# Substitutions in an antibody Fv against a Bacillales VPS9 domain-containing protein

Target, a VPS9 domain-containing protein from Bacillales: MLVEEAKKRIEYLQEYIRMIENYTPTTMEEEAVYLYVQLESVTKVVQELNKKGYRIGNRKLTTVDVSNIIRAKPKDEMHELAKRMFTKNRKRGSRYW

Starting Fv, numbered sequentially along each chain: VH: QVQLQESGPGLVKPSETLSLTCTVSGFSIIFAFLHWVRQAPGKGLEWLGVIRSARNRDYNTPFTSRLTISVDTSKNQFSLKLSSVTAADTAVYYCARLRGRGLAHWGQGTLVTVSS VL: EIVLTQSPDFQSVTPKEKVTITCRASQSVGNDLHWYQQKPDQSPKLLIKHASTLQSGIPSRFSGSGSGTDFTLTINSLEAEDAATYYCQQDYSDPYTFGQGTKLEIK

Backbone model:
């Protein structure tokens, strides 16, 4: 690997870390995508959101609710990262298994 | 510190292509959502479009056939090309960066006049 | 497309008075509404995001409220430097749109 390629990979990882560490979610939708980037599990995200007291009307969130939030057109960089991870993970997991 | 700076020709002839570059510093454009917004003299703000970190783009409806937003990561630049311009495209053009939600960082703007 | 209608278009105001600017969306945008200040010959400046979250470095005399279709920007004690044009903006759905602007001048 050339030194300039290594420097670009380092810059990428540094910006990736900065983006995640400096993200402050303020809505249910922002929290959902932020948690997904960290947990990579729709089920775990649903559990955390319900534990934090988020609701849709009078009911608890389901995995469909969280999947729909992640699939929506990205509104910010965290949402876009979550959607890319979700799409990649769904392709690996959606084949018969 | 984050900075954005627009550059390009201030005068463009009708029917030609308006071409602008936004040079950024203080952040990597790898994950950034980068927007173009314009403001005709004495008028309000008009959103033109966005390029996202996955390099997918969305353009405001009237511009879908004329507008191209692109990025050059090696130069830390993104650009706008607007084809077939008329006097109605005379405006100050801003580049802007989304940070979380909201357009938190703006360039200073550059006036582009479309005139024969 | 979601149309944002601001009121008033223009207001001449006395320093130290309370100023209220409204933004009405043609359909619900939830809390996906943001406020910007633009002084003459300057770029817009983000004041408030998500209807009510005041941005770092913005004076506390600015506040935002509302959700759904009706939103308000409030300046509780107007200062001379607040003379500017104010815009609301939604990013709930494409295309993102701005209100037509509200120009504040000092009497």
């Amino acid at each position: 690997m050339l030194v300039e390629e290594a420097k670009k990979r380092i810059e990428y990882l540094q910006e990736y870390i900065r983006m995640i560490e400096n993200y402050t979610p303020t809505t249910m939708e922002e929290e959902a995508v932020y948690l997904y980037v960290q947990l990579e599990s729709v089920t775990k995200v649903v559990q955390e959101l319900n534990k934090k007291g988020y609701r849709i009307g009078n009911r608890k969130l389901t995995t469909v609710d969280v999947s729909n939030i992640i699939r929506a057109k990205p509104k910010d960089e965290m949402h876009e990262l979550a959607k890319r991870m979700f799409t990649k993970n769904r392709k690996r997991g959606s084949r018969y298994w | 510190q984050v900075q954005l700076q627009e550059s390009g020709p201030g005068l463009v002839k009708p029917s030609e292509t308006l071409s602008l570059t936004c040079t950024v510093s203080g952040f990597s454009i790898i994950f950034a959502f980068l927007h173009w917004v314009r403001q005709a003299p004495g008028k309000g703000l008009e959103w033109l479009g966005v390029i996202r970190s996955a390099r997918n783009r969305d353009y405001n409806t009237p511009f879908t056939s004329r507008l191209t937003i692109s990025v050059d990561t090696s130069k830390n630049q993104f650009s706008l090309k607007l084809s077939s311009v008329t006097a109605a495209d005379t405006a100050v053009y801003y580049c802007a960066r989304l940070r979380g939600r909201g357009l938190a960082h703006w360039g200073q703007g550059t006036l582009v006049t479309v005139s024969s | 497309e979601i149309v944002l209608t601001q009121s008033p278009d223009f207001q001449s105001v006395t320093p130290k008075e309370k100023v209220t600017i409204t933004c009405r969306a043609s359909q619900s945008v939830g809390n996906d509404l943001h406020w910007y200040q633009q002084k003459p010959d300057q770029s817009p400046k983000l004041l408030i995001k998500h209807a009510s979250t005041l941005q770092s470095g913005i004076p506390s005399r600015f506040s935002g409220s509302g959700s759904g279709t009706d939103f308000t920007l409030t300046i509780n004690s107007l200062e001379a430097e607040d003379a500017a044009t104010y815009y609301c903006q939604q990013d709930y759905s494409d295309p993102y749109t701005f209100g037509q602007g509200t120009k504040l001048e000092i009497k």

Nothing here is measured at the bench: all structures and effects on binding are a model's predictions.

## Step 1: heavy F31K

In this model, heavy F31K appears to leave the Fv far worse at binding. Heavy Phe31, in CDR-H1, rests against Tyr12, Glu15, Tyr16 and Met19 on a target helix. With lysine there, the model finds no convincing bound arrangement. A flexible, charged chain is probably a poor replacement for a ring among tyrosines and methionine. The starting design remains the baseline.

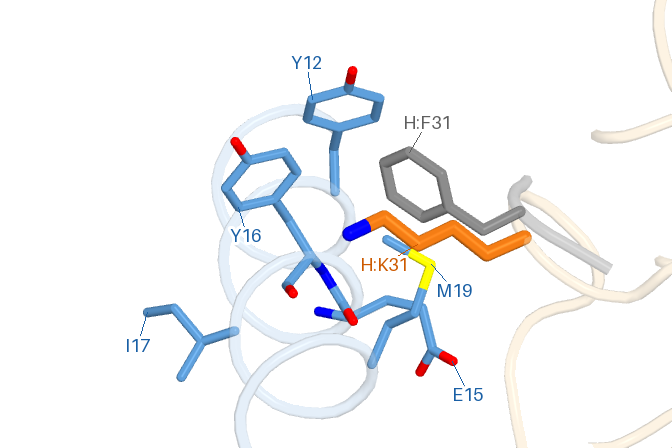
Heavy F31K laid onto the earlier pose, with the old side chain gray, the new one orange and target Tyr12, Glu15, Tyr16 and Met19 blue. Here and below, any dashes link polar atoms that lie close in one sampled model; only those that persist from model to model count as bonds in the text.

## Step 2: heavy F31S and light D94Y

The substitution set heavy F31S and light D94Y is predicted to underperform the baseline by a wide margin. Serine removes the ring that covers the target helix, while tyrosine removes the CDR-L3 charge that pairs with target Lys73. The variant cannot be placed reliably, and the two effects cannot be separated. Neither substitution is kept.

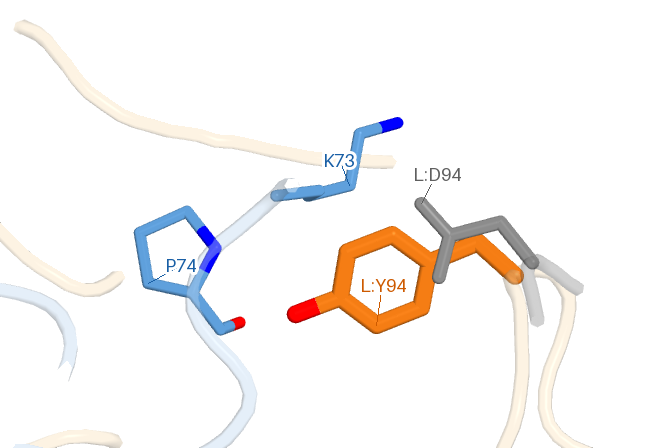
Light D94Y laid onto the earlier pose, beside target Lys73 and Pro74.

## Step 3: heavy F31R

For heavy F31R, the direction of predicted binding is steeply downward. Arginine has a flat end group and could in principle pair with target Glu15, but no dependable pose emerges to replace the phenylalanine's packing. As with lysine, the helix seems to prefer an uncharged ring. Heavy Phe31 stays.

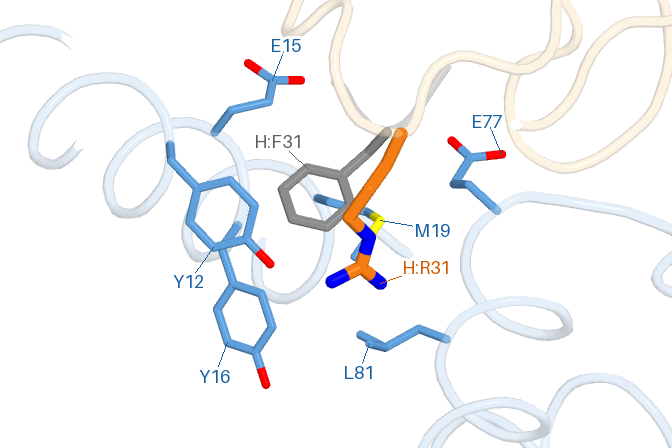
Heavy F31R laid onto the earlier pose, with target Tyr12, Glu15, Tyr16 and Met19.

## Step 4: heavy R101K

Benchmarked against the baseline, heavy R101K ranks far lower for predicted binding. Heavy Arg101, in CDR-H3, lies against target Lys75 despite their like charges. Lysine keeps the charge, yet leaves the placement of the Fv uncertain. Arginine's reach or broad guanidinium group may matter, though the contacts do not show how. The baseline stands.

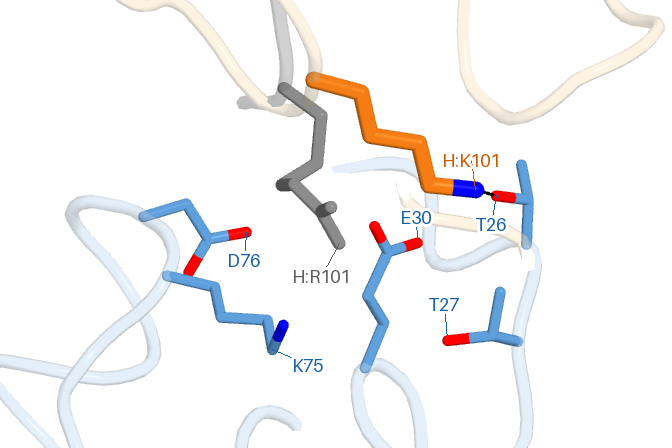
Heavy R101K with target Glu30, Lys75 and Asp76.

## Step 5: heavy G100N

Heavy G100N enters as a predicted improvement on the baseline. The CDR-H3 glycine only grazes target Tyr23, Lys75, Asp76 and Glu77, whereas asparagine settles against Tyr23. A small amide plausibly fills spare room while suiting the polar surroundings. The substitution joins the baseline.

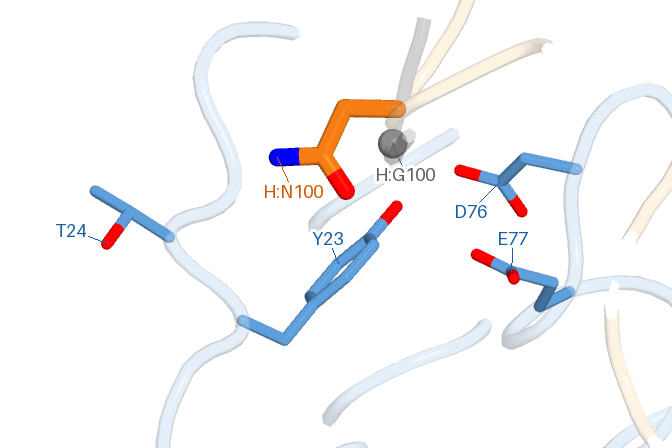
Heavy G100N with target Tyr23, Asp76 and Glu77.

## Step 6: heavy R99L

In this model, heavy R99L appears to leave binding no better or worse. The CDR-H3 arginine just brushes target Asn22, and leucine makes no lasting contact. Light His50 gains a hydrogen bond to target Thr26 without evident net benefit. Heavy position 99 looks peripheral, and the baseline keeps arginine.

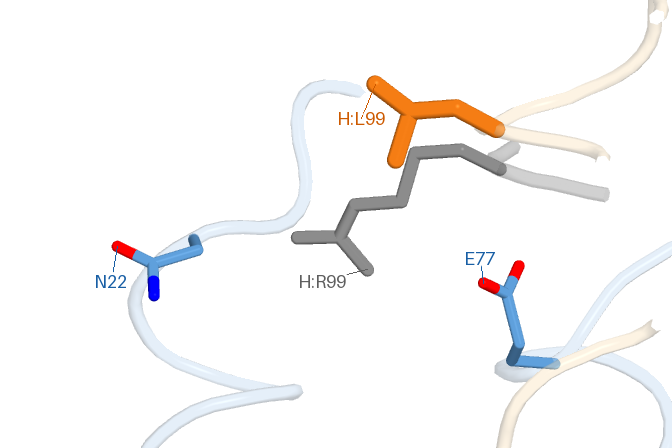
Heavy R99L with target Asn22 and Glu77.

## Step 7: heavy I30W

Heavy I30W underperforms the baseline in computed binding. At this CDR-H1 position, isoleucine and tryptophan both lean on target Tyr12. The larger side chain finds no new partner and may be harder to accommodate, but the contacts alone do not explain the loss. Isoleucine is retained.

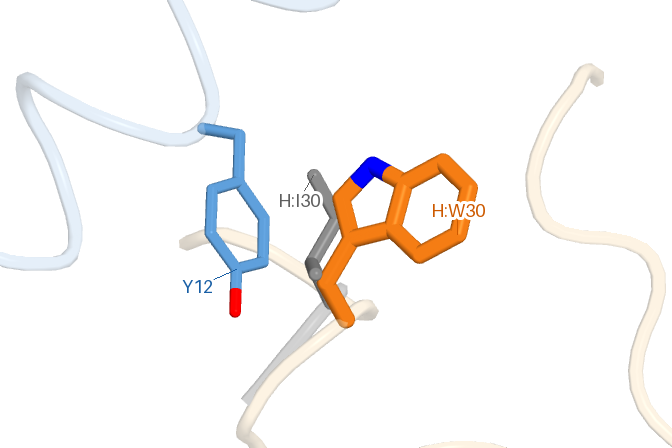
Heavy I30W beside target Tyr12.

## Step 8: light N31T and light T53I

With light N31T and light T53I, predicted binding moves upward. Neither original residue holds a consistent contact. Now light Thr31, in CDR-L1, skims target Thr27, and light Ile53, in CDR-L2, packs against target Thr26. Heavy Arg52 also comes to rest on target Lys73 and hydrogen-bonds to the backbone of target Pro74.

Isoleucine's added nonpolar surface may help, but neither substitution is tested alone, so the gain belongs to the pair. Both are carried forward.

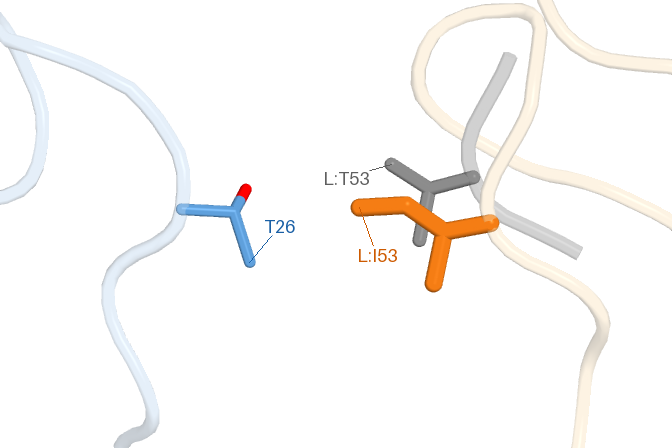
Light T53I beside target Thr26.

## Step 9: heavy R101E

Compared with the baseline, heavy R101E ranks far lower for modelled binding. Reversing the charge next to target Lys75 might seem to turn repulsion into attraction, yet the model no longer settles on a bound pose. Together with the lysine variant, this suggests that arginine supplies something beyond charge, perhaps its packing on Lys75 or support for the CDR-H3 shape. Arginine stays.

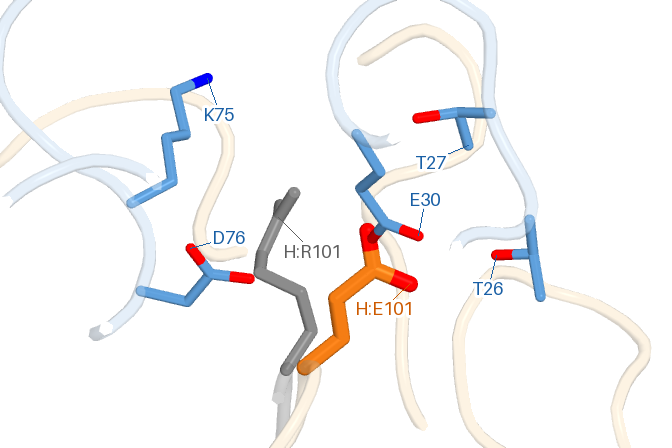
Heavy R101E laid onto the earlier pose, with target Glu30, Lys75 and Asp76.

## Step 10: heavy L98Q

Heavy L98Q registers as an improvement on the baseline in predicted binding. Leucine in CDR-H3 sits against target Asp76, while glutamine instead hydrogen-bonds to the backbone of target Lys75. Further hydrogen bonds appear from heavy Asn100 to target Glu30 and Asp76, and from heavy Asn56 to target Glu80. In exchange, heavy Asn100 loses its packing on target Tyr23, as does light His50 on target Thr27.

An amide probably suits this charged loop better than a hydrocarbon does, and may let neighbouring residues find polar partners. This variant becomes the baseline.

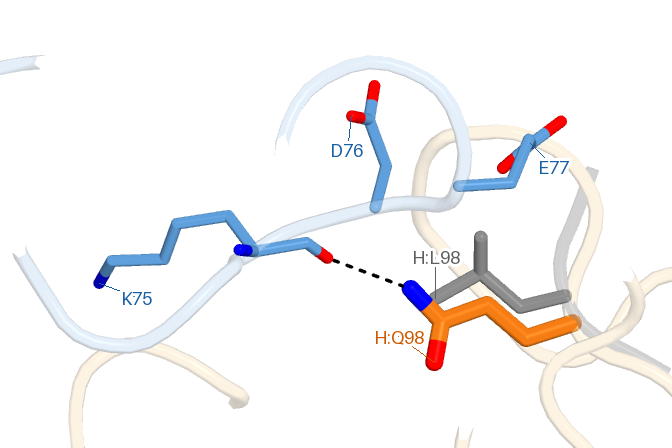
Heavy L98Q with target Lys75, Asp76 and Glu77.

## Step 11: heavy N100Y

In this model, heavy N100Y appears to leave the Fv worse at binding. Tyrosine gives up asparagine's hydrogen bonds to target Glu30 and Asp76 but keeps the backbone bond to Glu77. It packs against target Asn22, Tyr23 and Glu77 and hydrogen-bonds to the Met19 backbone. Elsewhere, heavy Arg101 gains a salt bridge to target Glu30 and light His50 a hydrogen bond to target Thr26, while heavy Asn56 loses its bond to target Glu80.

The new contacts apparently do not make up for a compact amide bonded to the target's carboxylates. Asparagine is kept.

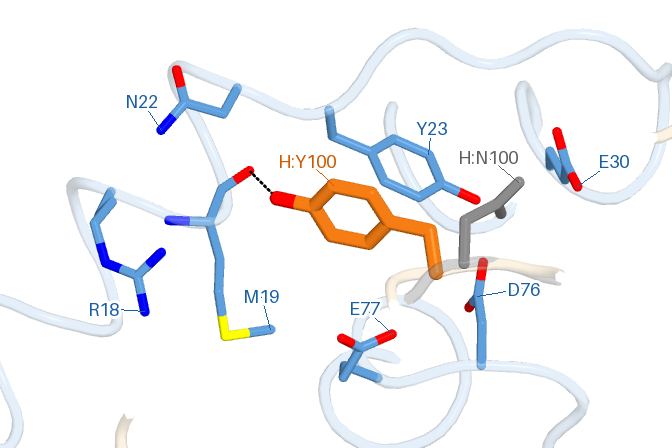
Heavy N100Y with target Met19, Asn22, Tyr23, Glu30, Asp76 and Glu77.

## Step 12: light D94E

Light D94E roughly matches the baseline in predicted binding. Both acids form a salt bridge with target Lys73, whose flexible side chain presumably absorbs the difference in length. The baseline keeps aspartate.

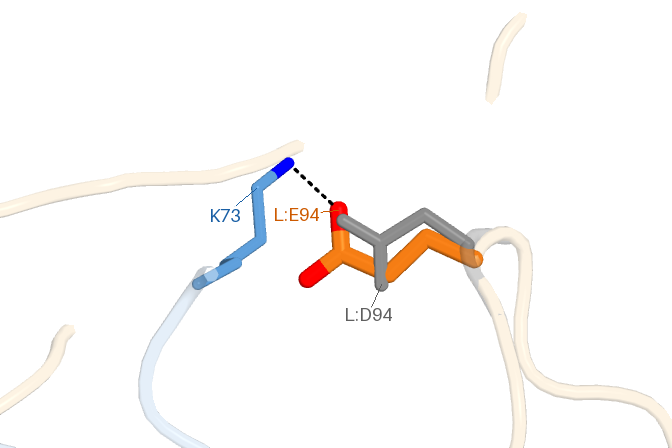
Light D94E beside target Lys73.

## Step 13: heavy F31K

On the current baseline, heavy F31K sends predicted binding sharply downward. This time there is a pose to inspect. Lysine still touches target Tyr12, but loses the ring's packing on Glu15, Tyr16 and Met19 and brings its positive charge near target Arg84.

The backbone of light Asp91 gains a hydrogen bond to target Lys75, heavy Arg55 is no longer close to target Arg84, and heavy Asn56 loses its bond to target Glu80. Lost packing, compounded by repulsion, is the likely cost. The substitution is dropped.

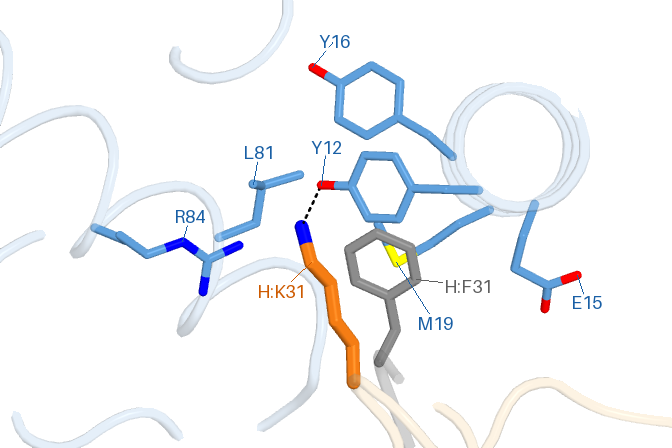
Heavy F31K with target Tyr12, Glu15, Tyr16, Met19 and Arg84.

## Step 14: heavy R99N and light D32F

Against the baseline, the variant with heavy R99N and light D32F ranks lower for computed binding. Heavy position 99 makes only glancing contact with target Glu77 either way. In CDR-L1, light position 32 trades a salt bridge with target Lys75 for packing on target Thr27, and the charge of heavy Arg101 no longer sits near that lysine. The missing salt bridge is the likelier cause, although the pair does not isolate it. Neither is carried forward.

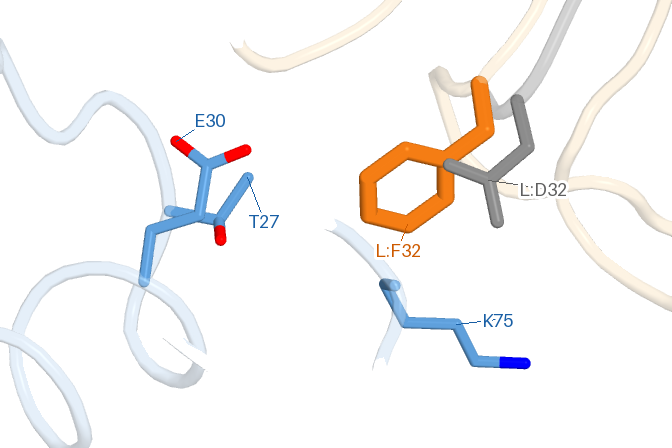
Light D32F with target Thr27, Glu30 and Lys75.

## Step 15: heavy F31S

Heavy F31S alone enters as a predicted regression from the baseline. Serine gives up the ring's packing across the helix and scarcely reaches target Glu15 and Glu77. Hydrogen bonds form from the heavy Thr73 backbone to target Lys8 and from light His50 to target Thr26, while the one from heavy Asn56 to target Glu80 disappears. The loss is milder than with lysine, perhaps because serine adds no charge near target Arg84. Phenylalanine remains.

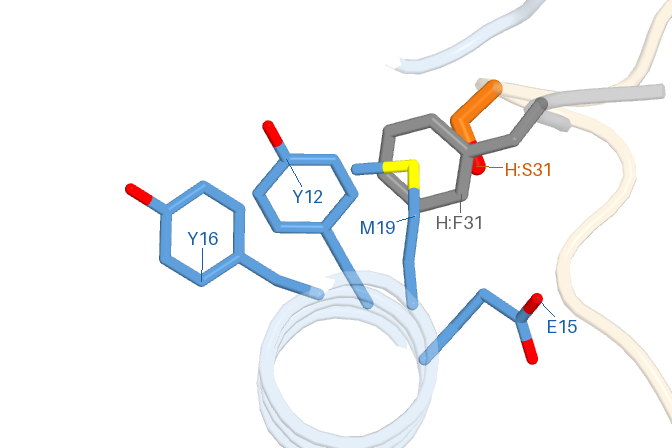
Heavy F31S with target Tyr12, Glu15, Tyr16 and Met19.

## Step 16: heavy S53K

In this model, heavy S53K appears to leave the Fv much worse at binding. The CDR-H2 serine lightly touches target Glu80. Lysine forms no salt bridge with that acid and instead lies near target Arg84, which already has heavy Arg55 close by. Crowding of positive charges is a plausible explanation. The baseline is unchanged.

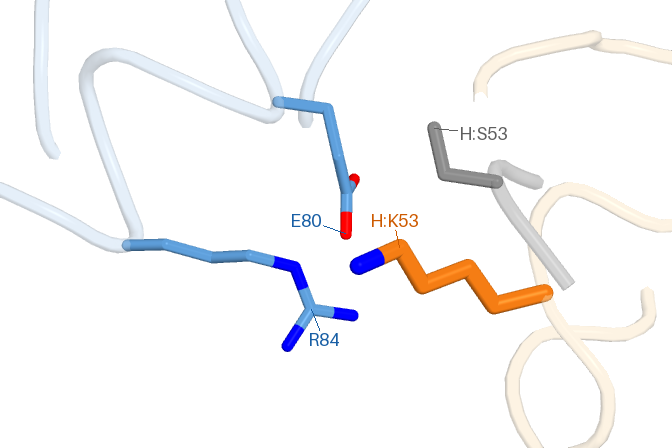
Heavy S53K with target Glu80 and Arg84.

## Step 17: heavy N100G and heavy R101N

Together, heavy N100G and heavy R101N are predicted to underperform the baseline severely. Glycine loses the hydrogen bonds to target Glu30, Asp76 and Glu77, and heavy Asn101 keeps only faint contact with target Glu30 and Lys75. Also lost are the hydrogen bonds from heavy Asn56 to target Glu80 and from the light Tyr92 backbone to target Lys75, along with light Ile53's packing on target Thr26.

Heavy Ile30, Phe31 and Phe33 gain packing on target Glu15, Glu77 and Lys75, respectively. Trimming both CDR-H3 side chains thus seems to shift the wider interface, though the share of each is unknown. Neither substitution is kept.

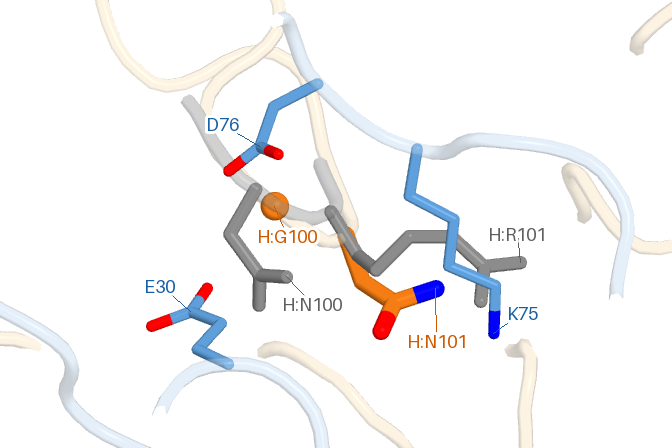
Heavy N100G and R101N, with the old binder laid onto the new pose beside target Glu30, Lys75 and Asp76.

## The final design and what the predictions favor

The best design is the baseline set in step 10, carrying heavy L98Q and G100N with light N31T and T53I. Its predicted binding is far better than that of the starting Fv, and its interface is modelled with confidence.

Final Fv: VH: QVQLQESGPGLVKPSETLSLTCTVSGFSIIFAFLHWVRQAPGKGLEWLGVIRSARNRDYNTPFTSRLTISVDTSKNQFSLKLSSVTAADTAVYYCARQRNRGLAHWGQGTLVTVSS VL: EIVLTQSPDFQSVTPKEKVTITCRASQSVGTDLHWYQQKPDQSPKLLIKHASILQSGIPSRFSGSGSGTDFTLTINSLEAEDAATYYCQQDYSDPYTFGQGTKLEIK

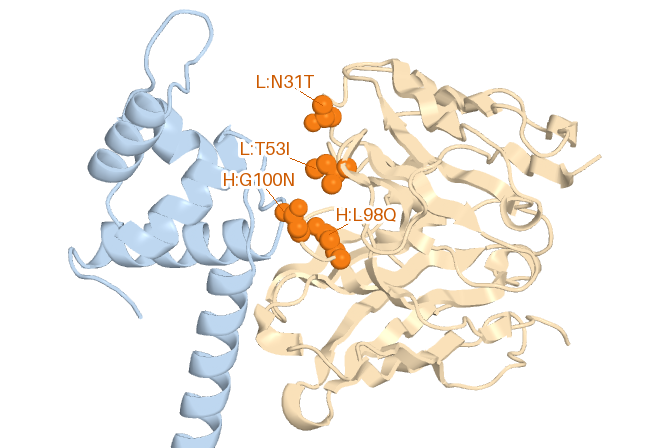
The whole final complex, with the target pale blue, the binder pale orange and side chains that differ from the start as orange spheres.

Against the target helix bearing Tyr12, Glu15, Tyr16 and Met19, the predictions favor nonpolar packing: phenylalanine at heavy 31, with isoleucine preferred to tryptophan at heavy 30. Heavy Phe33, never varied, covers target Pro74, Asp76, Glu77 and Glu80.

Around the target's Lys73 to Asp76 loop and nearby Glu30, they favor polar partners. These are hydrogen-bonding amides at heavy 98 and 100, either acid at light 94 for target Lys73, and probably aspartate at light 32 for target Lys75. Arginine is preferred at heavy 101 despite the neighbouring like charge. Light Thr31 and Ile53 are favored as a pair beside target Thr27 and Thr26.

The predictions argue against charged or small polar residues at heavy 31, extra positive charge near target Arg84, and trading the hydrogen bonds of heavy Asn100 for aromatic bulk.